# Mutational analysis of a nanobody designed against an MqsA family antitoxin

The target was a bacterial MqsA family antitoxin from a type II toxin-antitoxin system, or possibly one domain of that protein. Its binding site spanned helices, strands and loops, and mixed hydrophobic side chains with acidic ones. All structures and binding outcomes described here came from prediction, and none was measured.

Target sequence: MSKDDNCPLCKGHMIKGTTTFTVDYEKGVIVVRHVPALVCAQCGEAWIEDEQSAKLEAFVQEAKNHARQLEVIDMAA

Starting nanobody (VHH) sequence: EVQLVESGGGLVQPGGSLRLSCAASGFLIIFRRMSWVRQAPGKGLEWVSYIAQHRGRTNYADSVKGRFTISRDNSKNTLYLQMNSLRAEDTASYYCARNKSYSPYFDVWGQGTLVTVSS

The predicted pose of the binder on its target:
């Protein structure tokens, strides 16, 4: 990432942090906590890498496959 | 297989409206930054709009701000571009694209849908 510290929305500096994703699907809700992200210090927007996006996609697919109504996943654990 | 398929292009009069759709498969758009990019005949690529991961914050090129609206339906895994007050200069092939992480580069492209604005 050549210009890797600038927020695409506001150009603020981004710092390493985490964010929480909540995904509502037909049969349930998945909450994924402590997702690694770059968080803009100015506007608070969180940006995740494609690596994290792929992990989140896998969590959603697993929850759907097992018809779970509520799942809370902690990526820091 | 990762795939983006646009639809909804066509011929429209100036001042008219059109809604483009982009069906995504092989990944979930809620977790990805997604963009619309257009290419007018004989010209280069012009970024139009994006919608951010999760919260869905949006951004627009100045040339379309106030006239175009990007949105998504996460349950259908589909991205939309509502185009209002169309002008001749909006004539272009419109592409749905997935951004690489935070970068301005794209790693997945659709085939495009042609929008022609003509009286």
């Amino acid at each position: 990432m050549s210009k890797d510290d600038n927020c695409p929305l506001c150009k603020g500096h981004m710092i390493k942090g985490t964010t929480t994703f909540t995904v509502d699907y037909e049969k349930g809700v998945i909450v994924v906590r402590h997702v690694p992200a770059l968080v803009c210090a100015q506007c608070g927007e969180a940006w995740i890498e494609d690596e994290q996006s792929a992990k989140l996609e896998a969590f959603v697919q697993e929850a759907k496959n097992h018809a779970r109504q509520l799942e809370v996943i902690d990526m820091a654990a | 297989e990762v795939q983006l398929v646009e639809s909804g292009g066509g011929l429209v009069q100036p001042g008219g409206s059109l809604r483009l759709s982009c069906a995504a498969s092989g990944f979930l758009i809620i977790f990805r930054r997604m963009s619309w990019v257009r290419q007018a005949p004989g010209k280069g690529l012009e970024w139009v709009s994006y919608i951010a991961q999760h919260r869905g914050r949006t951004n627009y090129a100045d040339s379309v701000k106030g006239r175009f609206t990007i949105s998504r339906d996460n349950s259908k895994n589909t991205l939309y571009l509502q185009m209002n007050s169309l002008r001749a200069e909006d004539t272009a092939s419109y592409y749905c694209a997935r951004n690489k992480s935070y970068s301005p580069y794209f790693d997945v492209w659709g085939q495009g849908t042609l929008v022609t604005v003509s009286s």

Residues are numbered sequentially along each chain, without an antibody numbering scheme. Each design was made from, and compared with, the best so far, called the template. CDR1, CDR2 and CDR3 denote the binder's recognition loops.

## 1. Positions 31 and 32

In CDR1, phenylalanine 31 to glutamine was combined with arginine 32 to histidine. Phe31 had rested against target Phe21, Val23, Ser53, Leu56, Glu57 and Val60, while Arg32 formed salt bridges with target Asp50 and Glu57. If both mutations were made, binding would probably be severely compromised. No reliable binding pose emerged. Histidine, being mostly neutral, would be a poor partner for those acids, but neither mutation was isolated. The starting design remained the template.

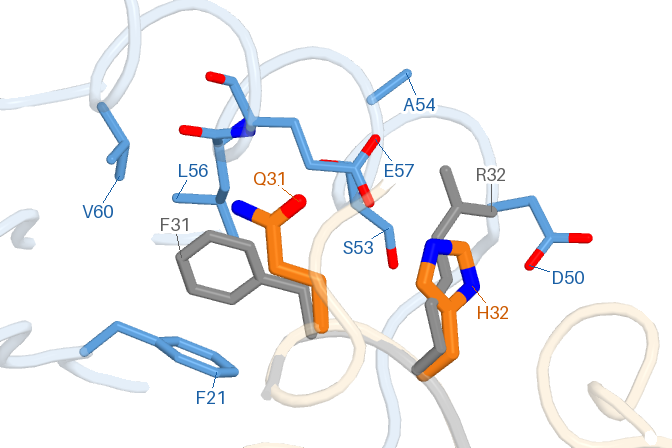
Phenylalanine 31 to glutamine and arginine 32 to histidine, overlaid on the template's pose, with old side chains gray, new ones orange and target residues, including Phe21, Asp50 and Glu57, blue. Each close-up shows one of several predicted models, with close polar atoms joined by dashes; a bond that most other predictions lack is treated as absent in the text.

## 2. Positions 54, 59 and 103

The mutations were histidine 54 to asparagine and asparagine 59 to serine in CDR2, and serine 103 to threonine in CDR3. His54 had contacted target Phe21, Asn59 had grazed target Pro8 and Leu9, and Ser103 had no consistent partner. In this mutant, predicted binding was enhanced, and it became the template. Asn54 stayed against Phe21 and added a hydrogen bond to the target Thr20 backbone, whereas Ser59 and Thr103 made no lasting contact. That bond was a plausible cause, although the mutations were not separated.

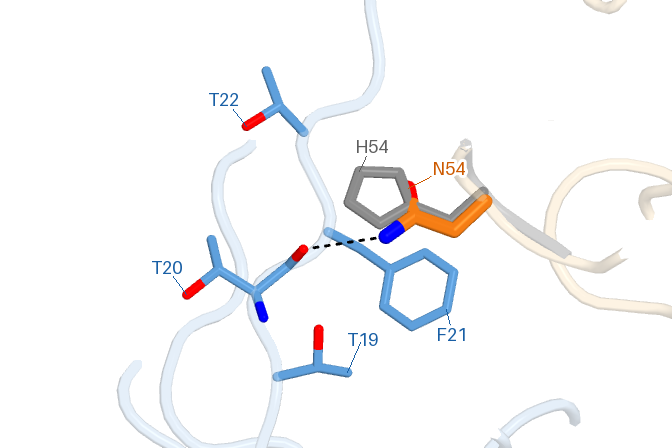
Histidine 54 to asparagine, with target Thr19, Thr20, Phe21 and Thr22.

## 3. Position 31

Phenylalanine 31 to alanine removed the ring lying between target Phe21 and the helix carrying Leu56 and Val60. The prediction: essentially no change in binding, so the template was kept. Ala31 still touched target Phe21 and Glu57, and its backbone still hydrogen-bonded to Ser53. Binder Ile30 gained contact with target Phe21 and Val23, perhaps compensating for the ring.

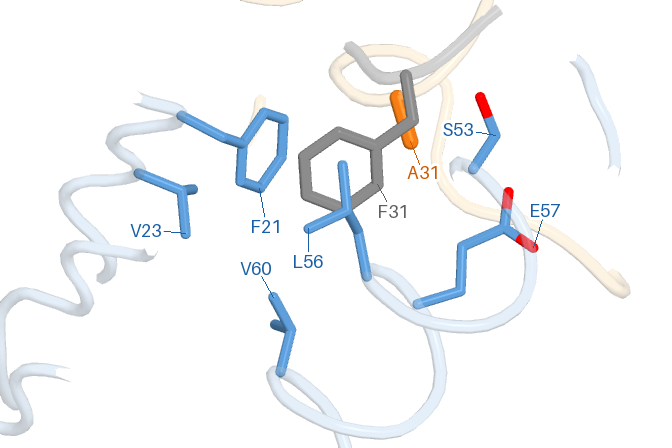
Phenylalanine 31 to alanine, with target Phe21, Val23, Ser53 and Glu57.

## 4. Positions 28 and 31

Leucine 28 to phenylalanine accompanied phenylalanine 31 to methionine. Both original CDR1 residues had lain against target Glu57 and Val60, and the Leu28 backbone hydrogen-bonded to Glu57. With these mutations, predicted affinity fell sharply, and they were discarded. The binder could not be placed with confidence. Since position 31 had tolerated alanine, extra bulk at position 28 was a possible but unproven cause.

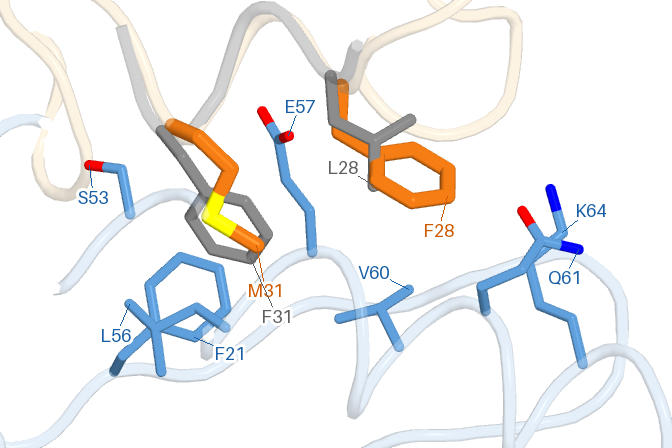
Leucine 28 to phenylalanine and phenylalanine 31 to methionine, with target Phe21, Glu57 and Val60.

## 5. Position 102

Tyrosine 102 to aspartate replaced a CDR3 ring that had contacted target Pro8, Met14, Leu38, Trp47 and Glu49. After this mutation, the binder was predicted to hold the target more loosely than the template, which was retained. Asp102 lost that packing and sat near the similarly charged Glu49. Repulsion and reduced hydrophobic burial probably outweighed the contacts gained elsewhere.

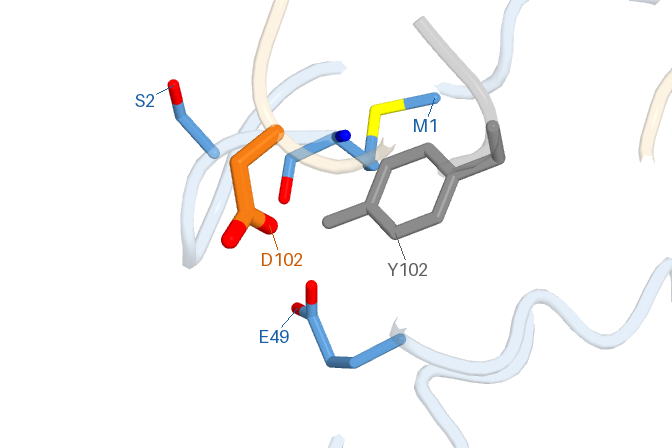
Tyrosine 102 to aspartate, with the template overlaid on the new pose beside target Met1, Ser2 and Glu49.

## 6. Position 31

Phenylalanine 31 to proline altered the residue packed between target Phe21 and the Ser53 helix. Introducing it greatly lowered predicted binding, and it was not kept. Pro31 preserved much of the local contact, but hydrogen bonds were lost from binder Tyr50 to target Pro8 and from binder Ser101 to target Glu49. Because alanine had been tolerated, proline's constraint on the CDR1 backbone seemed a likelier cause than the missing aromatic ring.

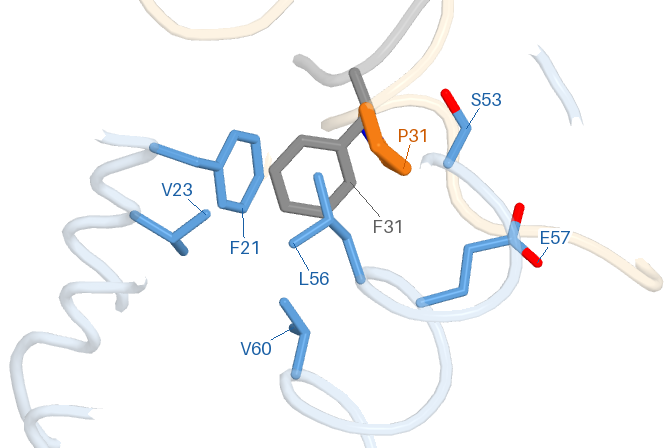
Phenylalanine 31 to proline, with target Phe21, Ser53, Leu56 and Glu57.

## 7. Position 27

Phenylalanine 27 to serine changed a CDR1 residue that had only brushed target Glu57. If it were made, binding would probably be badly compromised, so the template stood. No dependable pose was obtained. So slight a contact did not explain the result; Phe27 may instead have supported the shape of its loop.

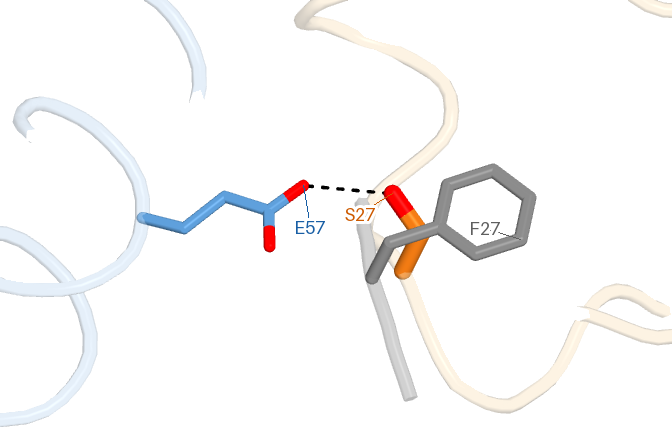
Phenylalanine 27 to serine, with target Glu57.

## 8. Position 33

Arginine 33 to histidine affected a CDR1 residue in marginal contact with target Pro8. This mutant's predicted binding was greatly diminished, and it was set aside. His33 lay against target Trp47, while binder Tyr50 and Asn54 lost their hydrogen bonds to the target backbone at Pro8 and Thr20, respectively. This suggested a shift in how CDR2 was seated.

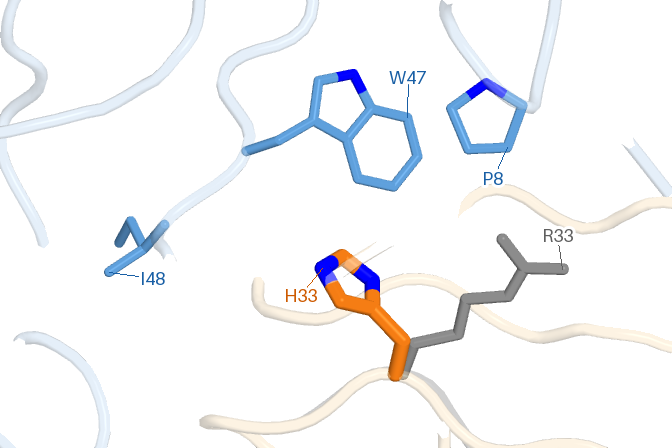
Arginine 33 to histidine, with target Pro8, Trp47 and Ile48.

## 9. Positions 55 and 102

Arginine 55 to glycine in CDR2 was paired with tyrosine 102 to arginine. Arg55 had formed a salt bridge with target Glu45, and Tyr102 had covered the patch around target Leu38 and Trp47. The computed result: a far worse binder, which was not retained. Arg102 paired with target Glu49 and hydrogen-bonded to the Asp4 backbone, but left Pro8 and Met14. Gly55 had no stable partner, and binder Ala52 parted from Trp47. Either mutation could have been responsible.

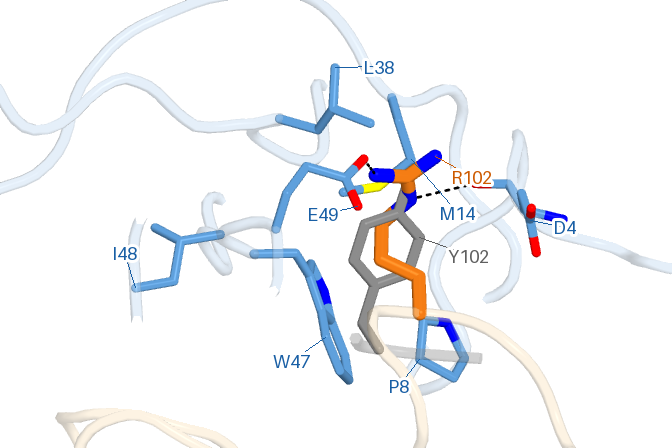
Tyrosine 102 to arginine, with target Asp4, Leu38, Trp47 and Glu49.

## 10. Position 53

Glutamine 53 to methionine replaced a CDR2 side chain that had hydrogen-bonded to the target Ile48 backbone. With this mutation, predicted affinity rose, and the design became the template. Met53 packed against target Trp47 and Ile48. Its flexible, nonpolar side chain probably gained more from burial there than glutamine had from a bond for which water could compete.

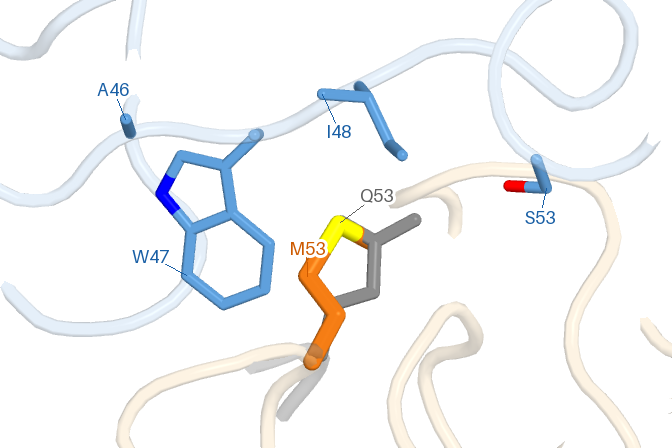
Glutamine 53 to methionine, with target Ala46, Trp47 and Ile48.

## 11. Positions 32 and 53

This design combined arginine 32 to histidine with methionine 53 to tyrosine. Arg32 had bridged target Asp50 and Glu57, and Met53 had covered target Trp47 and Ile48. After these mutations, the binder was expected to hold on far more loosely than the template, which stayed in place. No credible pose was found. As in design 1, loss of the arginine's charge was a candidate cause, although the larger tyrosine could also have interfered.

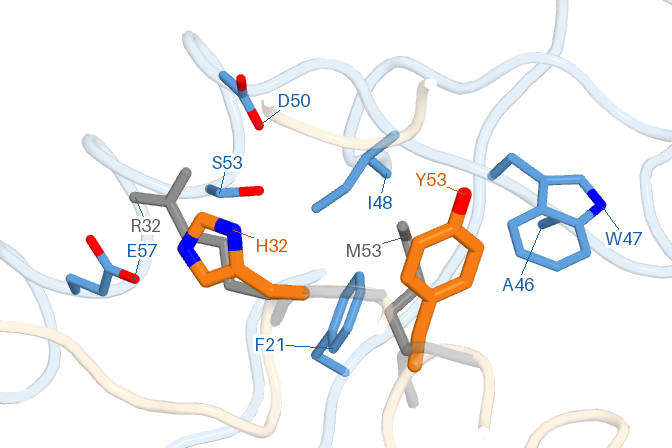
Arginine 32 to histidine and methionine 53 to tyrosine, overlaid on the template's pose with target Trp47, Ile48, Asp50 and Glu57.

## 12. Positions 31 and 50

Phenylalanine 31 to alanine was combined with tyrosine 50 to serine in CDR2. Phe31 had occupied the surface beside target Phe21, while Tyr50 contacted target Pro8 and Leu9 and hydrogen-bonded to the Pro8 backbone. Introducing both raised predicted binding, and both entered the template. Ser50 made no persistent contact, and Ala31 still met target Phe21, Ser53 and Glu57. Binder Ile30 gained Phe21 and Asn54 bonded to the target Thr22 backbone, although Ser101 lost its bond to target Glu49. The smaller residues may have let the loops settle better. Alanine alone had been neutral in an earlier template, pointing to Ser50 or the combination.

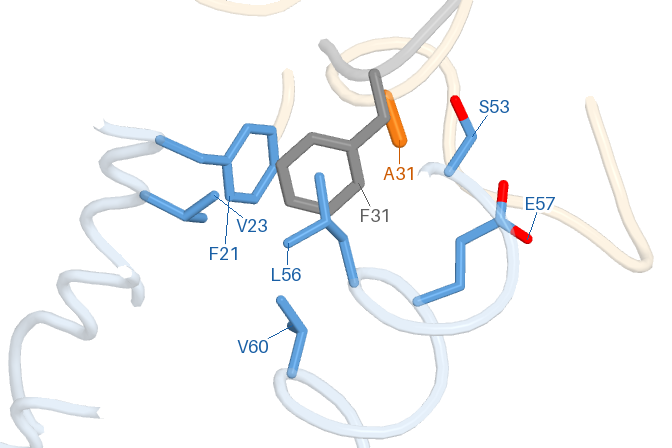
Phenylalanine 31 to alanine, with target Phe21, Ser53, Glu57 and Val60.

## 13. Positions 52 and 100

The mutations were alanine 52 to arginine in CDR2 and lysine 100 to tryptophan in CDR3. Ala52 had sat against target Trp47, and Lys100 had scarcely reached target Asp50. If both were made, binding would probably be heavily compromised, and neither was kept. The complex could not be modelled reliably. Arginine may have lacked room beside Trp47, although the binder's new tryptophan could not be ruled out.

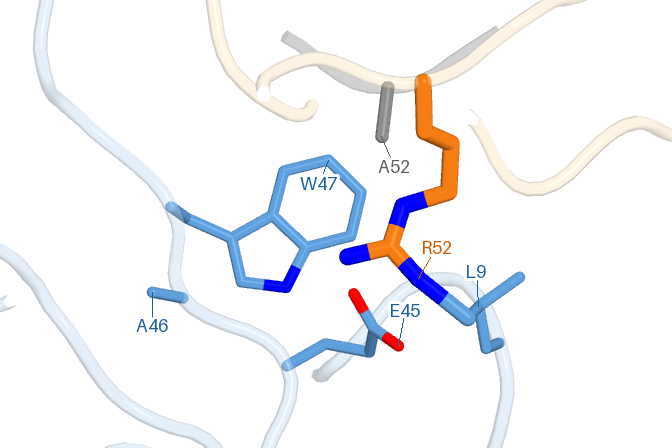
Alanine 52 to arginine, with target Leu9, Glu45, Ala46 and Trp47.

## 14. Positions 27, 54 and 101

This design carried phenylalanine 27 to histidine, asparagine 54 to isoleucine and serine 101 to lysine. Phe27 had grazed target Glu57, Asn54 had bonded to target Thr20 and Thr22, and Ser101 in CDR3 had contacted target Glu49 and Asp50. The mutant's computed binding was strongly diminished, leaving the template unchanged. His27 remained peripheral, Ile54 touched target Ile48, and Lys101 formed a salt bridge with Glu49, while binder Ala31 lost target Phe21 and Glu57. Isoleucine's side chain cannot form hydrogen bonds, which plausibly contributed, but its share was unresolved.

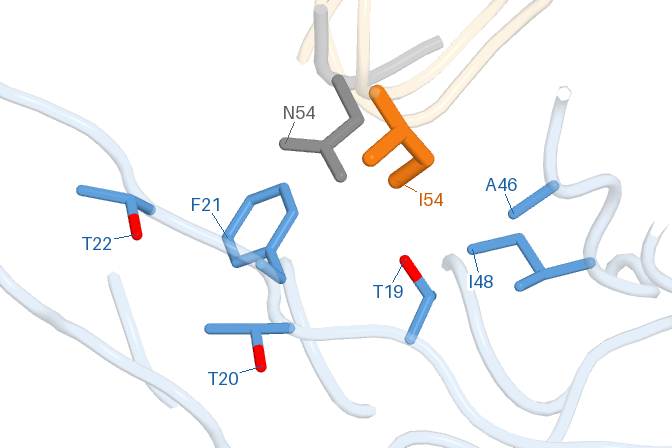
Asparagine 54 to isoleucine, with target Thr20, Phe21, Thr22 and Ile48.

## 15. Positions 102 and 107

Tyrosine 102 to arginine accompanied aspartate 107 to lysine in CDR3. Tyr102 had hydrogen-bonded to target Asp5 and contacted Pro8, Met14, Leu38 and Trp47, while Asp107 lay near the similarly charged target Asp50. The modelled outcome: a much worse binder, which was not adopted. Arg102 again engaged target Glu49 and the Asp4 backbone, but lost Asp5 and Leu38. Lys107 hardly reached Asp50. Better charge matching apparently could not replace the tyrosine's fit, although neither mutation was isolated.

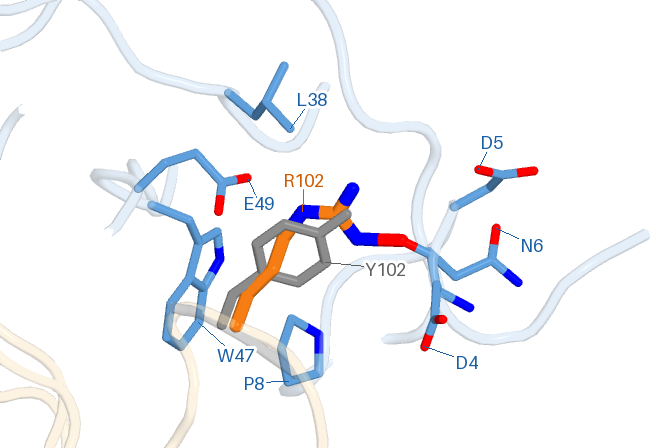
Tyrosine 102 to arginine, with target Asp4, Asp5, Pro8, Trp47 and Glu49.

## 16. Positions 28 and 31

Leucine 28 to tyrosine was paired with alanine 31 to aspartate. Leu28 had contacted target Glu57 and Val60, and Ala31 had contacted target Phe21, Ser53 and Glu57. After these mutations, the binder was predicted to grip far more loosely than the template, and both were dropped. Its pose remained uncertain. Crowding at position 28 or repulsion between Asp31 and Glu57 could have been responsible.

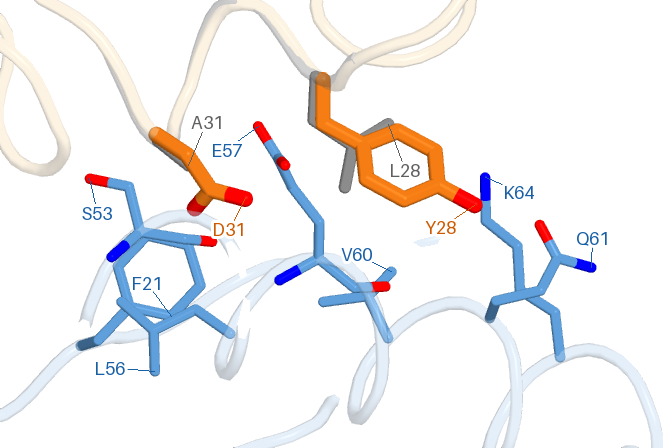
Leucine 28 to tyrosine and alanine 31 to aspartate, overlaid on the template's pose with target Phe21, Glu57 and Val60.

## Final design and target preferences

Design 12 was the best overall, with a confidently modelled interface and far better predicted binding than the start. Its new residues were Ala31, Ser50, Met53, Asn54, Ser59 and Thr103.

Final sequence: EVQLVESGGGLVQPGGSLRLSCAASGFLIIARRMSWVRQAPGKGLEWVSSIAMNRGRTSYADSVKGRFTISRDNSKNTLYLQMNSLRAEDTASYYCARNKSYTPYFDVWGQGTLVTVSS

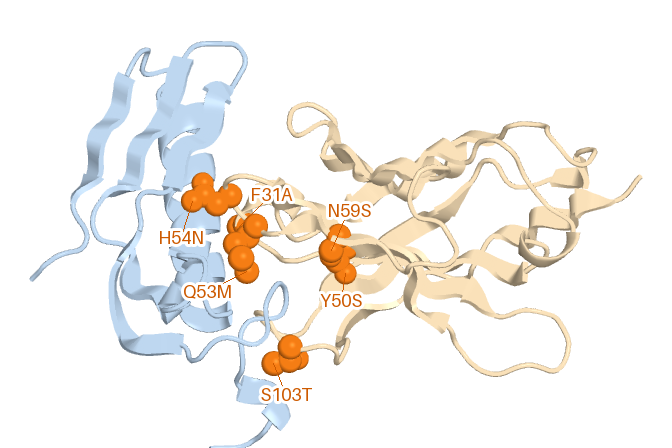
The whole final complex, with the target pale blue, the binder pale orange and side chains differing from the start as orange spheres.

The predictions favored hydrophobic cover around target Trp47, supplied by a small binder Ala52, a flexible Met53 and an aromatic Tyr102. They also favored a polar Asn54 able to bond to the target backbone at Thr20 and Thr22. In CDR1, positively charged Arg32 paired with target Asp50 and Glu57, while nonpolar Leu28, Ile30 and Ala31 covered the surface around target Phe21 and Val60. Neither position 31 nor position 50 needed an aromatic ring.

The predictions disfavored serine at binder position 27, proline at 31, histidine at 33 and aspartate at 102. With less certainty, because they appeared only in combinations, aromatic residues at 28, polar residues at 31, histidine at 32, arginine at 52 or 102 and isoleucine at 54 were also disfavored. Although the site was acidic, no design introducing lysine or arginine improved predicted binding; close fit and backbone hydrogen bonds appeared to matter more than extra positive charge.